# Replacements in a nanobody against myxoma virus M156R

A tyrosine on a strand of the myxoma virus protein M156R marked the site studied here, a patch of aliphatic side chains mixed with lysines, an arginine and acidic residues. The binder was a nanobody (VHH). Nothing was measured experimentally: all structures and effects on binding were computational predictions.

Target sequence: MTVIKPSSRPRPRKNKNIKVNTYRTSAMDLSPGSVHEGIVYFKDGIFKVRLLGYEGHECILLDYLNYRQDTLDRLKERLVGRVIKTRVVRADGLYVDLRRFF

Starting nanobody: QVQLVESGGGLVQAGGSLRLSCAASGSTSGINVMGWYRQAPGKQRDFLAVILKDGLTRYADSVKGRFTISRDNAKNTAYLQMNSLKVEDTAVYYCAAFDKRSSDGWYWGQGTQVTVSS

Predicted complex (target, then binder):
């Protein structure tokens, strides 16, 4: 099992070729610092969020990127399916990086 | 595998009310979230409401106060009560569900038409 440090992110490279046919068109709604609620899910080895009202965006939850698989499995049982508040760290087209907002 | 079947759509006059139902069948024990979306002709699919198994709800601002989501966990069924309907509510209404035991277990129904006439 490879342990990944916080400075070594396993996130896939962003792909800007994804079509934008299912999301709101206002870029100001997802600007850095804005707060949005969404449902946590786990896909492609990382936690993601389906933002309510912005379901067409690919949203990665940055808080949990650098954990071992056994820790991720325990976190999945606690987090998957929950509604959480998030703050936008950065948005680039359909790709959004989020942190939990408490 | 989960299947979602919406019912209760139809034609209604503005100011009226309509109640939609979404029945989930199949391997439903992992369904944690059920929700409603809609899509009007030529427009993007809009979020309306979600309800979690524990009863927590969230609504789009555009329907707060007019629409109420509820669910019957024993029947694996979600409901959308729509009051004070407007012509702008005309759309195909879709049920969605999330199975928390699946890594990408979002499911969609085929939709039910709601038409609001003035």
């Amino acid at each position: 099992m490879t342990v990944i440090k916080p400075s070594s992110r396993p996130r896939p490279r962003k792909n800007k070729n994804i079509k934008v046919n299912t999301y709101r068109t206002s870029a100001m709604d997802l600007s850095p610092g804005s707060v949005h609620e969404g449902i946590v899910y786990f896909k492609d080895g990382i936690f993601k969020v389906r933002l309510l009202g912005y379901e067409g965006h690919e949203c990665i939850l940055l808080d949990y990127l650098n954990y071992r698989q056994d820790t991720l499995d325990r976190l999945k049982e606690r987090l998957v399916g929950r509604v959480i508040k998030t703050r936008v760290v950065r948005a680039d087209g359909l790709y959004v990086d989020l942190r939990r907002f408490f | 595998q989960v299947q979602l079947v919406e019912s209760g759509g139809g034609l209604v006059q503005a100011g009226g009310s309509l109640r939609l139902s979404c029945a989930a069948s199949g391997s439903t024990s992992g369904i944690n979230v059920m929700g409603w979306y809609r899509q009007a002709p030529g427009k993007q699919r809009d979020f309306l409401a979600v309800i979690l198994k524990d009863g927590l709800t969230r609504y789009a601002d555009s329907v707060k106060g007019r629409f109420t989501i509820s669910r019957d966990n024993a029947k694996n069924t979600a409901y959308l009560q729509m009051n004070s309907l407007k012509v702008e509510d005309t759309a195909v209404y879709y049920c969605a569900a999330f199975d928390k035991r699946s890594s990408d277990g979002w499911y969609w129904g085929q939709g039910t038409q709601v038409t609001v006439s003035s």

Residues were numbered sequentially along each chain, without an antibody scheme. The tyrosine, target Y41, initially lay against F98 of the binder's CDR3, which also reached target V80 and G81. From the same loop, W106 rested on target I39 and R50. In CDR2, binder L52 and L56 covered target V83, and binder R58 formed a salt bridge with target E37.

Each design was made from the best one so far, called the reference, and compared with it. The starting nanobody was the first reference.

## S to Y at position 103

Replacing S with Y at position 103 in CDR3 left predicted binding about the same, and the reference was kept. Serine had only grazed target Y41, F42 and K43. Tyrosine lay against target K76 and V80, and its backbone hydrogen-bonded to that of target F42. Elsewhere, binder W108 gained contact with target R50, while binder Y37 lost its hydrogen bond to target E55. The gains and the loss may have offset each other.

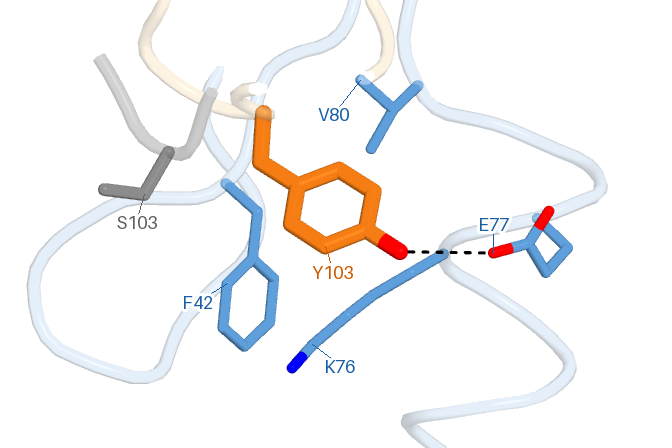
S to Y at binder position 103, with the old side chain in gray, the new one in orange, and target F42, K76, E77 and V80 in blue. These views use one predicted model apiece and draw its polar contacts as dashes; some don't hold up in repeat predictions, and the text doesn't count them.

## K to R at position 100

K to R at position 100 was predicted to destabilize the complex greatly. This CDR3 lysine had made only glancing contact with target V80, and the arginine design could not be placed reliably on the target. Arginine keeps the positive charge but ends in a broader, flatter group. The sparse original contact did not explain so large an effect.

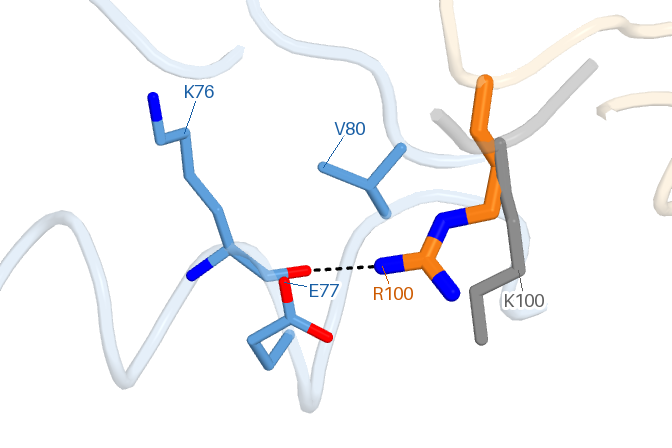
K to R at binder position 100, shown with target K76, E77 and V80.

## L to W at position 56 and S to R at position 103

The design combining L to W at position 56 with S to R at position 103 ranked far worse. Binder L56 in CDR2 had rested on target V83, while S103 had skimmed the target strand around F42. No dependable binding geometry emerged afterward. Both replacements added bulk and one added charge, but their effects could not be separated.

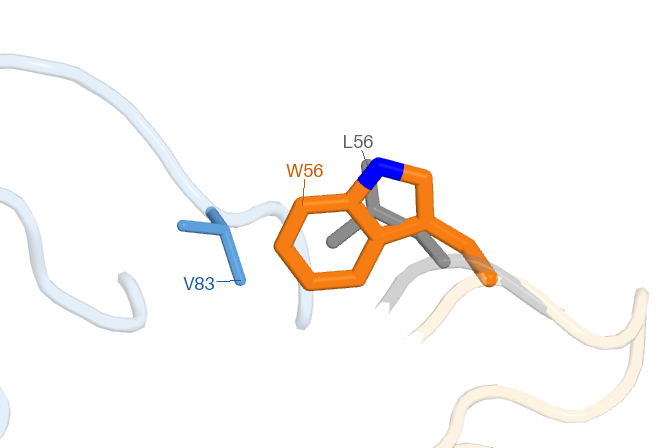
L to W at binder position 56, shown with target V83.

## K to N at position 100

Predicted binding was sharply reduced by K to N at position 100. Lysine's faint contact with target V80 gave way to a complex too uncertain to interpret. Since both the short, neutral asparagine and the charged arginine fared badly, the position seemed to depend on more than charge, perhaps on lysine's long, slender shape.

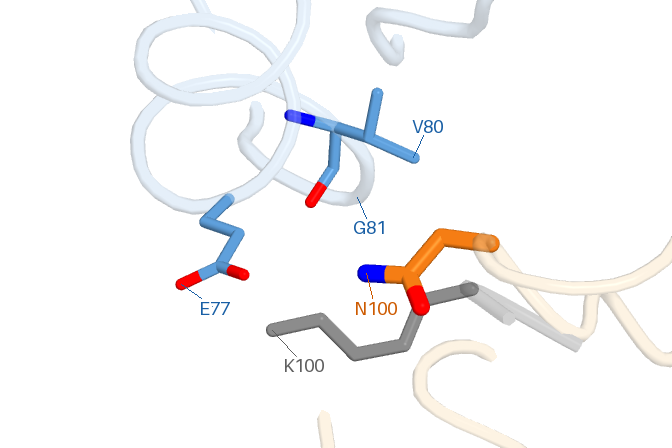
K to N at binder position 100, overlaid on the earlier design's pose, with target E77, V80 and G81.

## L to K at position 56 and S to F at position 103

Together, L to K at position 56 and S to F at position 103 were predicted to weaken binding greatly. The model gave no trustworthy arrangement of the two proteins. A charged side chain had replaced the leucine on hydrophobic target V83, and a ring had replaced the lightly engaged serine. Because tyrosine had been tolerated at 103, suspicion fell more on position 56, although that position was never changed alone.

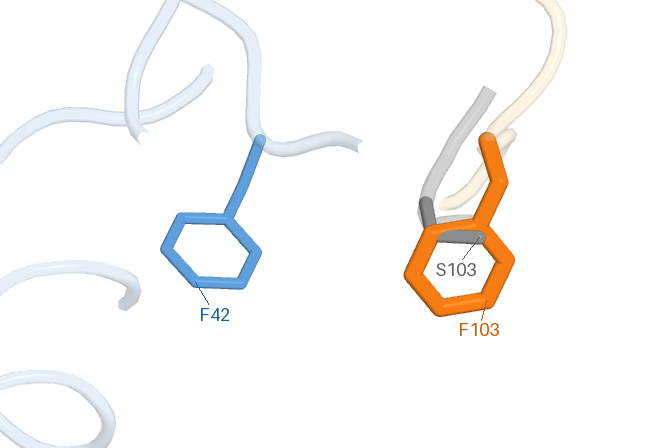
S to F at binder position 103, shown with target F42.

## N to Y at position 32 and S to N at position 103

With N to Y at position 32 and S to N at position 103, the design ranked worse, and the starting nanobody remained the reference. In CDR1, N32 had hydrogen-bonded to the backbone of target G81, whereas tyrosine merely leaned against that glycine. N103 stayed in marginal contact with target F42 and K43, and binder Y37 lost its hydrogen bond to target E55. The missing hydrogen bonds offered a plausible cause, though neither replacement was isolated.

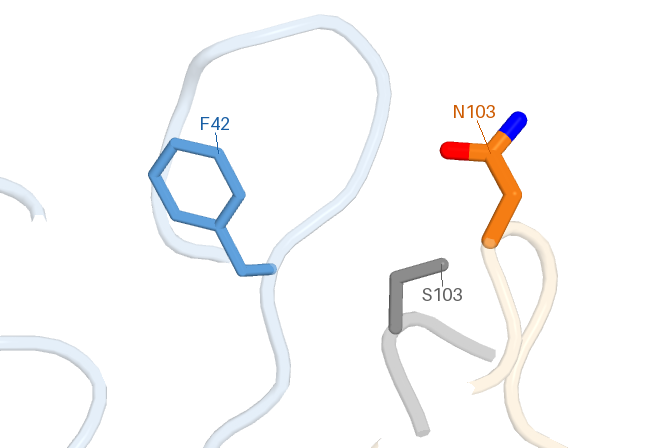
S to N at binder position 103, shown with target F42.

## T to I at position 57 and W to F at position 106

T to I at position 57 and W to F at position 106 were jointly predicted to strengthen binding, and both were carried into the new reference. Position 57 in CDR2 had no persistent target contact before or after. F106 kept tryptophan's contacts with target I39 and R50 and added target Y41, while binder F98 now also reached target I39. The smaller ring may have let CDR3 settle more closely on this patch, but an indirect contribution from I57 could not be excluded.

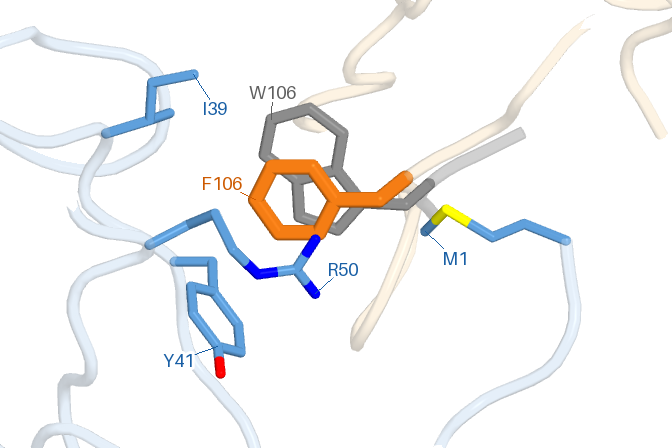
W to F at binder position 106, shown with target M1, I39, Y41 and R50.

## F to Y at position 106 and Y to L at position 107

A large drop in predicted binding followed F to Y at position 106 and Y to L at position 107. Binder F106 had sat against target I39, Y41 and R50, whereas its neighbor Y107 had made no lasting contact. The new design had no well-defined placement. A hydroxyl at 106 could have been costly to bury, or Y107 could have been supporting the loop's shape.

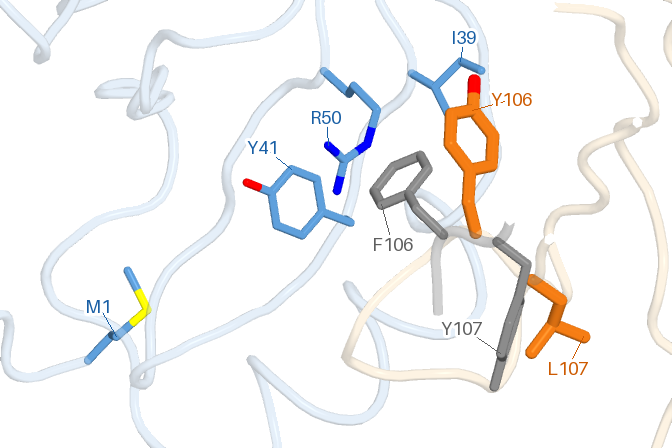
F to Y at binder position 106 and Y to L at position 107, shown with target M1, I39, Y41 and R50.

## F to H at position 106

On its own, F to H at position 106 was predicted to destabilize the complex severely. Histidine's contacts could not be assigned with confidence. Its ring is smaller and more polar than phenylalanine's, so the result suggested that the surface formed by target I39, Y41 and R50 preferred a sizable, largely nonpolar partner.

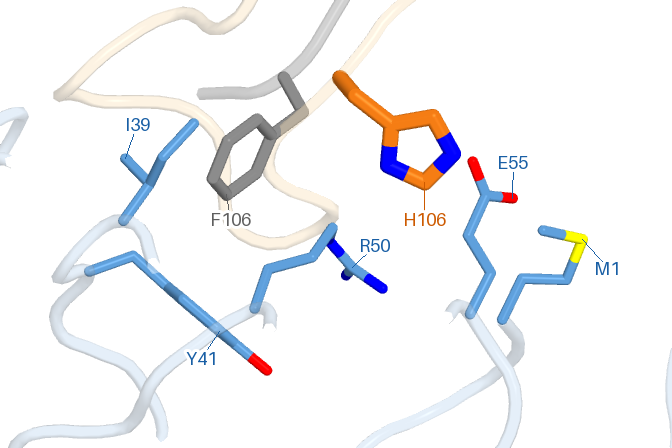
F to H at binder position 106, shown with target M1, I39, Y41, R50 and E55.

## K to I at position 100 and F to M at position 106

Pairing K to I at position 100 with F to M at position 106 gave a design that ranked far worse. In the reference, binder K100 now lay against target V80, and F106 covered the patch around target Y41. Neither new side chain could be located reliably on the target. Methionine kept the hydrophobic character without the flat ring, but the earlier results at position 100 made the loss of lysine an equally credible cause.

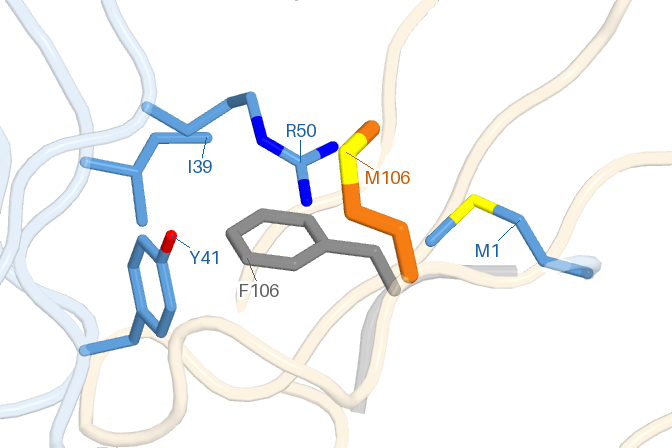
F to M at binder position 106, overlaid on the earlier design's pose, with target M1, I39, Y41 and R50.

## F to L at position 98

Predicted binding was greatly improved by F to L at position 98, and this design became the reference. Phenylalanine had touched target I39, Y41, V80 and G81. Leucine retained Y41 and V80, and the nanobody shifted on the target.

Binder N32 moved its hydrogen bond from the backbone of target G81 to that of V80, and binder V33 came against target G81. Binder Y37 switched its hydrogen bond from target E55 to R50, while binder Q44 lost contact with target R24. The smaller, still hydrophobic side chain probably allowed the surrounding interface to seat better, even though it touched less of the target itself.

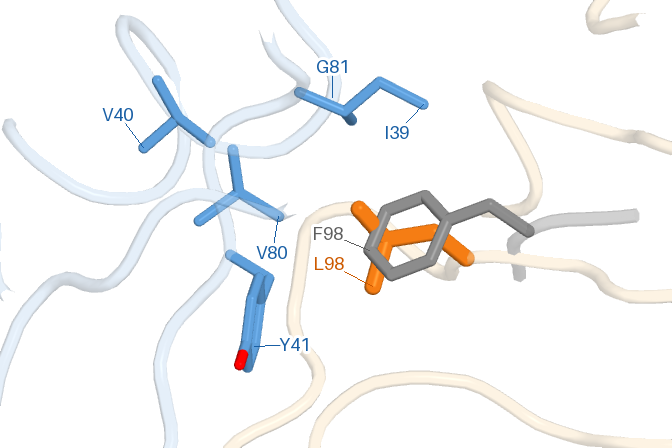
F to L at binder position 98, shown with target I39, V40, Y41, V80 and G81.

## L to I at position 52 and S to W at position 102

L to I at position 52, together with S to W at position 102, was predicted to weaken binding. In CDR2, isoleucine met target V83 as leucine had. In CDR3, serine had brushed target F42 and K76, but tryptophan found no consistent partner.

Binder R101 and S103 lost their hydrogen bonds to target K76. Binder D104 gained contact with target K43 and a hydrogen bond to the backbone of target D44, but also came close to that residue's negative charge. This pattern suggested an unfavorable rearrangement of CDR3, without ruling out a cost at position 52.

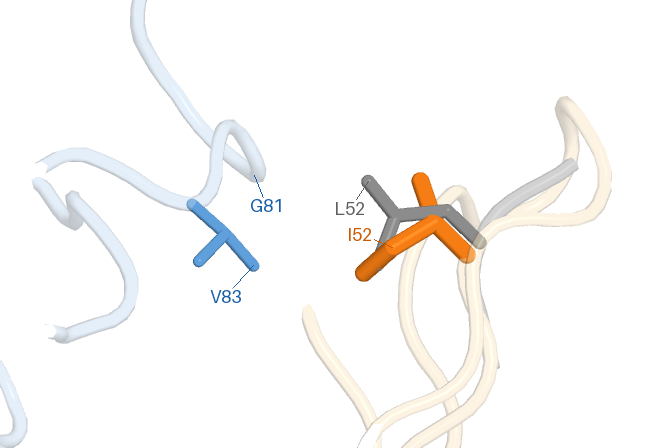
L to I at binder position 52, shown with target G81 and V83.

## G to R at position 105 and F to M at position 106

The design carrying G to R at position 105 and F to M at position 106 ranked far worse. Its orientation on the target was unresolved. Binder G105 had formed a main-chain hydrogen bond with the backbone of target F42, next to where F106 met target I39, Y41 and R50. Arginine might have crowded that close approach, and methionine again removed the ring. Either could have been responsible.

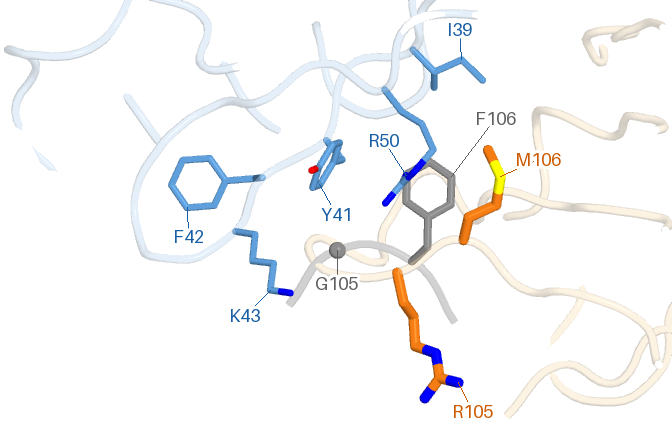
G to R at binder position 105 and F to M at position 106, shown with target I39, Y41, F42, K43 and R50.

## R to K at position 58

After R to K at position 58, predicted binding was essentially unchanged, so the reference kept its arginine. Lysine preserved both the salt bridge with target E37 and the contact with target L52. A long, positively charged side chain of either kind appeared to serve at this CDR2 position.

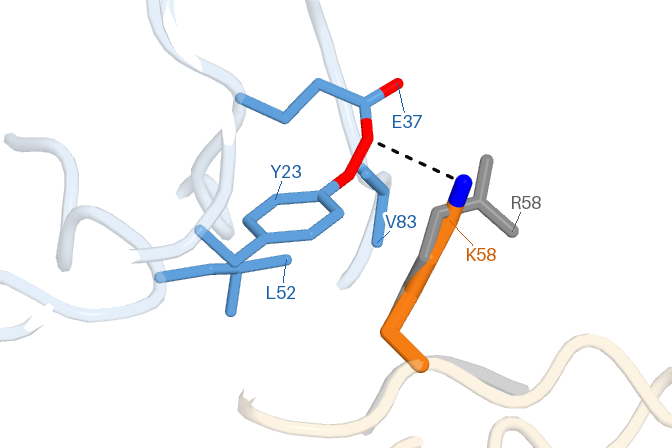
R to K at binder position 58, shown with target Y23, E37, L52 and V83.

## L to Y at position 98 and F to V at position 106

L to Y at position 98 plus F to V at position 106 was predicted to destabilize the complex greatly. Both original side chains had rested on target Y41, and no credible arrangement was found without them. Tyrosine restored bulk where the smaller leucine had been favored, while valine was perhaps too short to span target I39, Y41 and R50. Their separate contributions remained unknown.

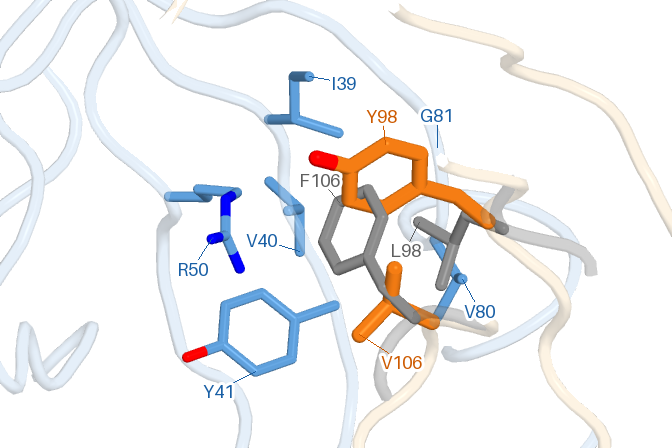
L to Y at binder position 98 and F to V at position 106, overlaid on the earlier design's pose, with target I39, V40, Y41, R50, V80 and G81.

## R to L at position 101

R to L at position 101 reduced predicted binding and was not kept. This CDR3 arginine had used its backbone to hydrogen-bond with target K76, which leucine scarcely reached. Binder Q44 also lost its packing against target E55. Since the missing bond had come from the main chain, the side chain probably acted indirectly, by influencing how the loop sat.

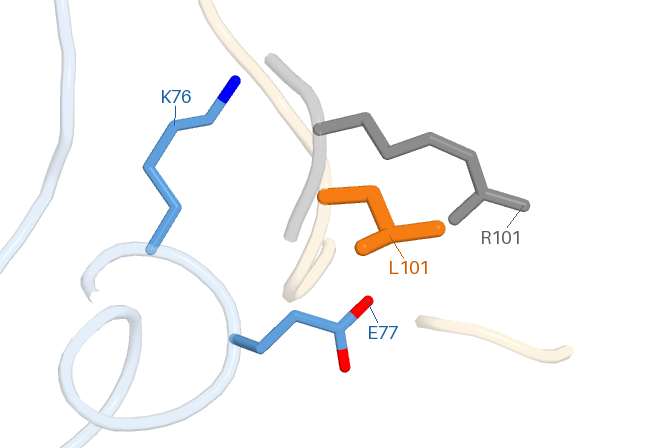
R to L at binder position 101, shown with target K76 and E77.

## The resulting nanobody

The best design overall carried T to I at position 57, F to L at position 98 and W to F at position 106. It ranked far better than the starting nanobody, and its interface was predicted with confidence.

Final sequence: QVQLVESGGGLVQAGGSLRLSCAASGSTSGINVMGWYRQAPGKQRDFLAVILKDGLIRYADSVKGRFTISRDNAKNTAYLQMNSLKVEDTAVYYCAALDKRSSDGFYWGQGTQVTVSS

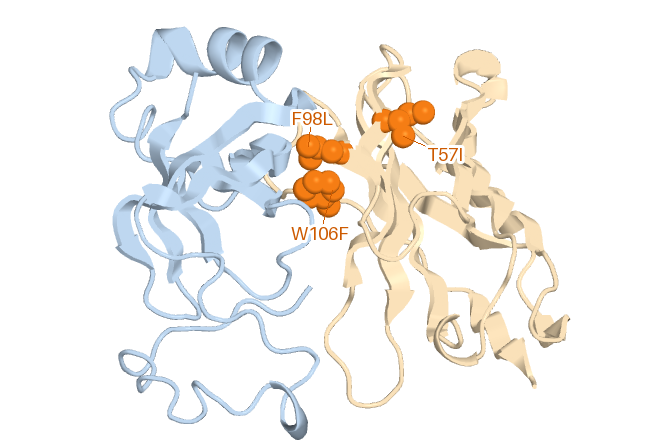
The whole final complex, with the target in pale blue, the binder in pale orange and the side chains that differ from the start as orange spheres.

## What the predictions favored against M156R

The predictions favored moderately sized hydrophobic side chains around target Y41: leucine at binder position 98, reaching target V80, and phenylalanine at 106, reaching target I39 and R50. The evidence for leucine was more direct, because phenylalanine arrived together with I57. Further nonpolar contact came from binder V33 and V50 on target I39, binder F47 on target L52 and G53, and binder L52 and L56 on target V83.

Polar contacts completed the modelled interface. Binder K100 formed a salt bridge with target E77, binder R101 and S103 hydrogen-bonded to target K76, and binder G105 paired with the backbone of target F42. Binder N32 and Y37 hydrogen-bonded to the target's V80 backbone and R50, respectively. Either arginine or lysine at binder position 58 suited target E37.

The clearest things to avoid in the binder were arginine or asparagine at 100, histidine at 106, leucine at 101 and a return to phenylalanine at 98. Tyrosine, methionine or valine at 106, tyrosine at 32 or 98, tryptophan or lysine at 56, tryptophan at 102 and arginine at 105 were disfavored only in paired replacements, so those warnings were less certain. Overall, the predictions rewarded a close hydrophobic fit around target Y41 and gave no advantage to added bulk.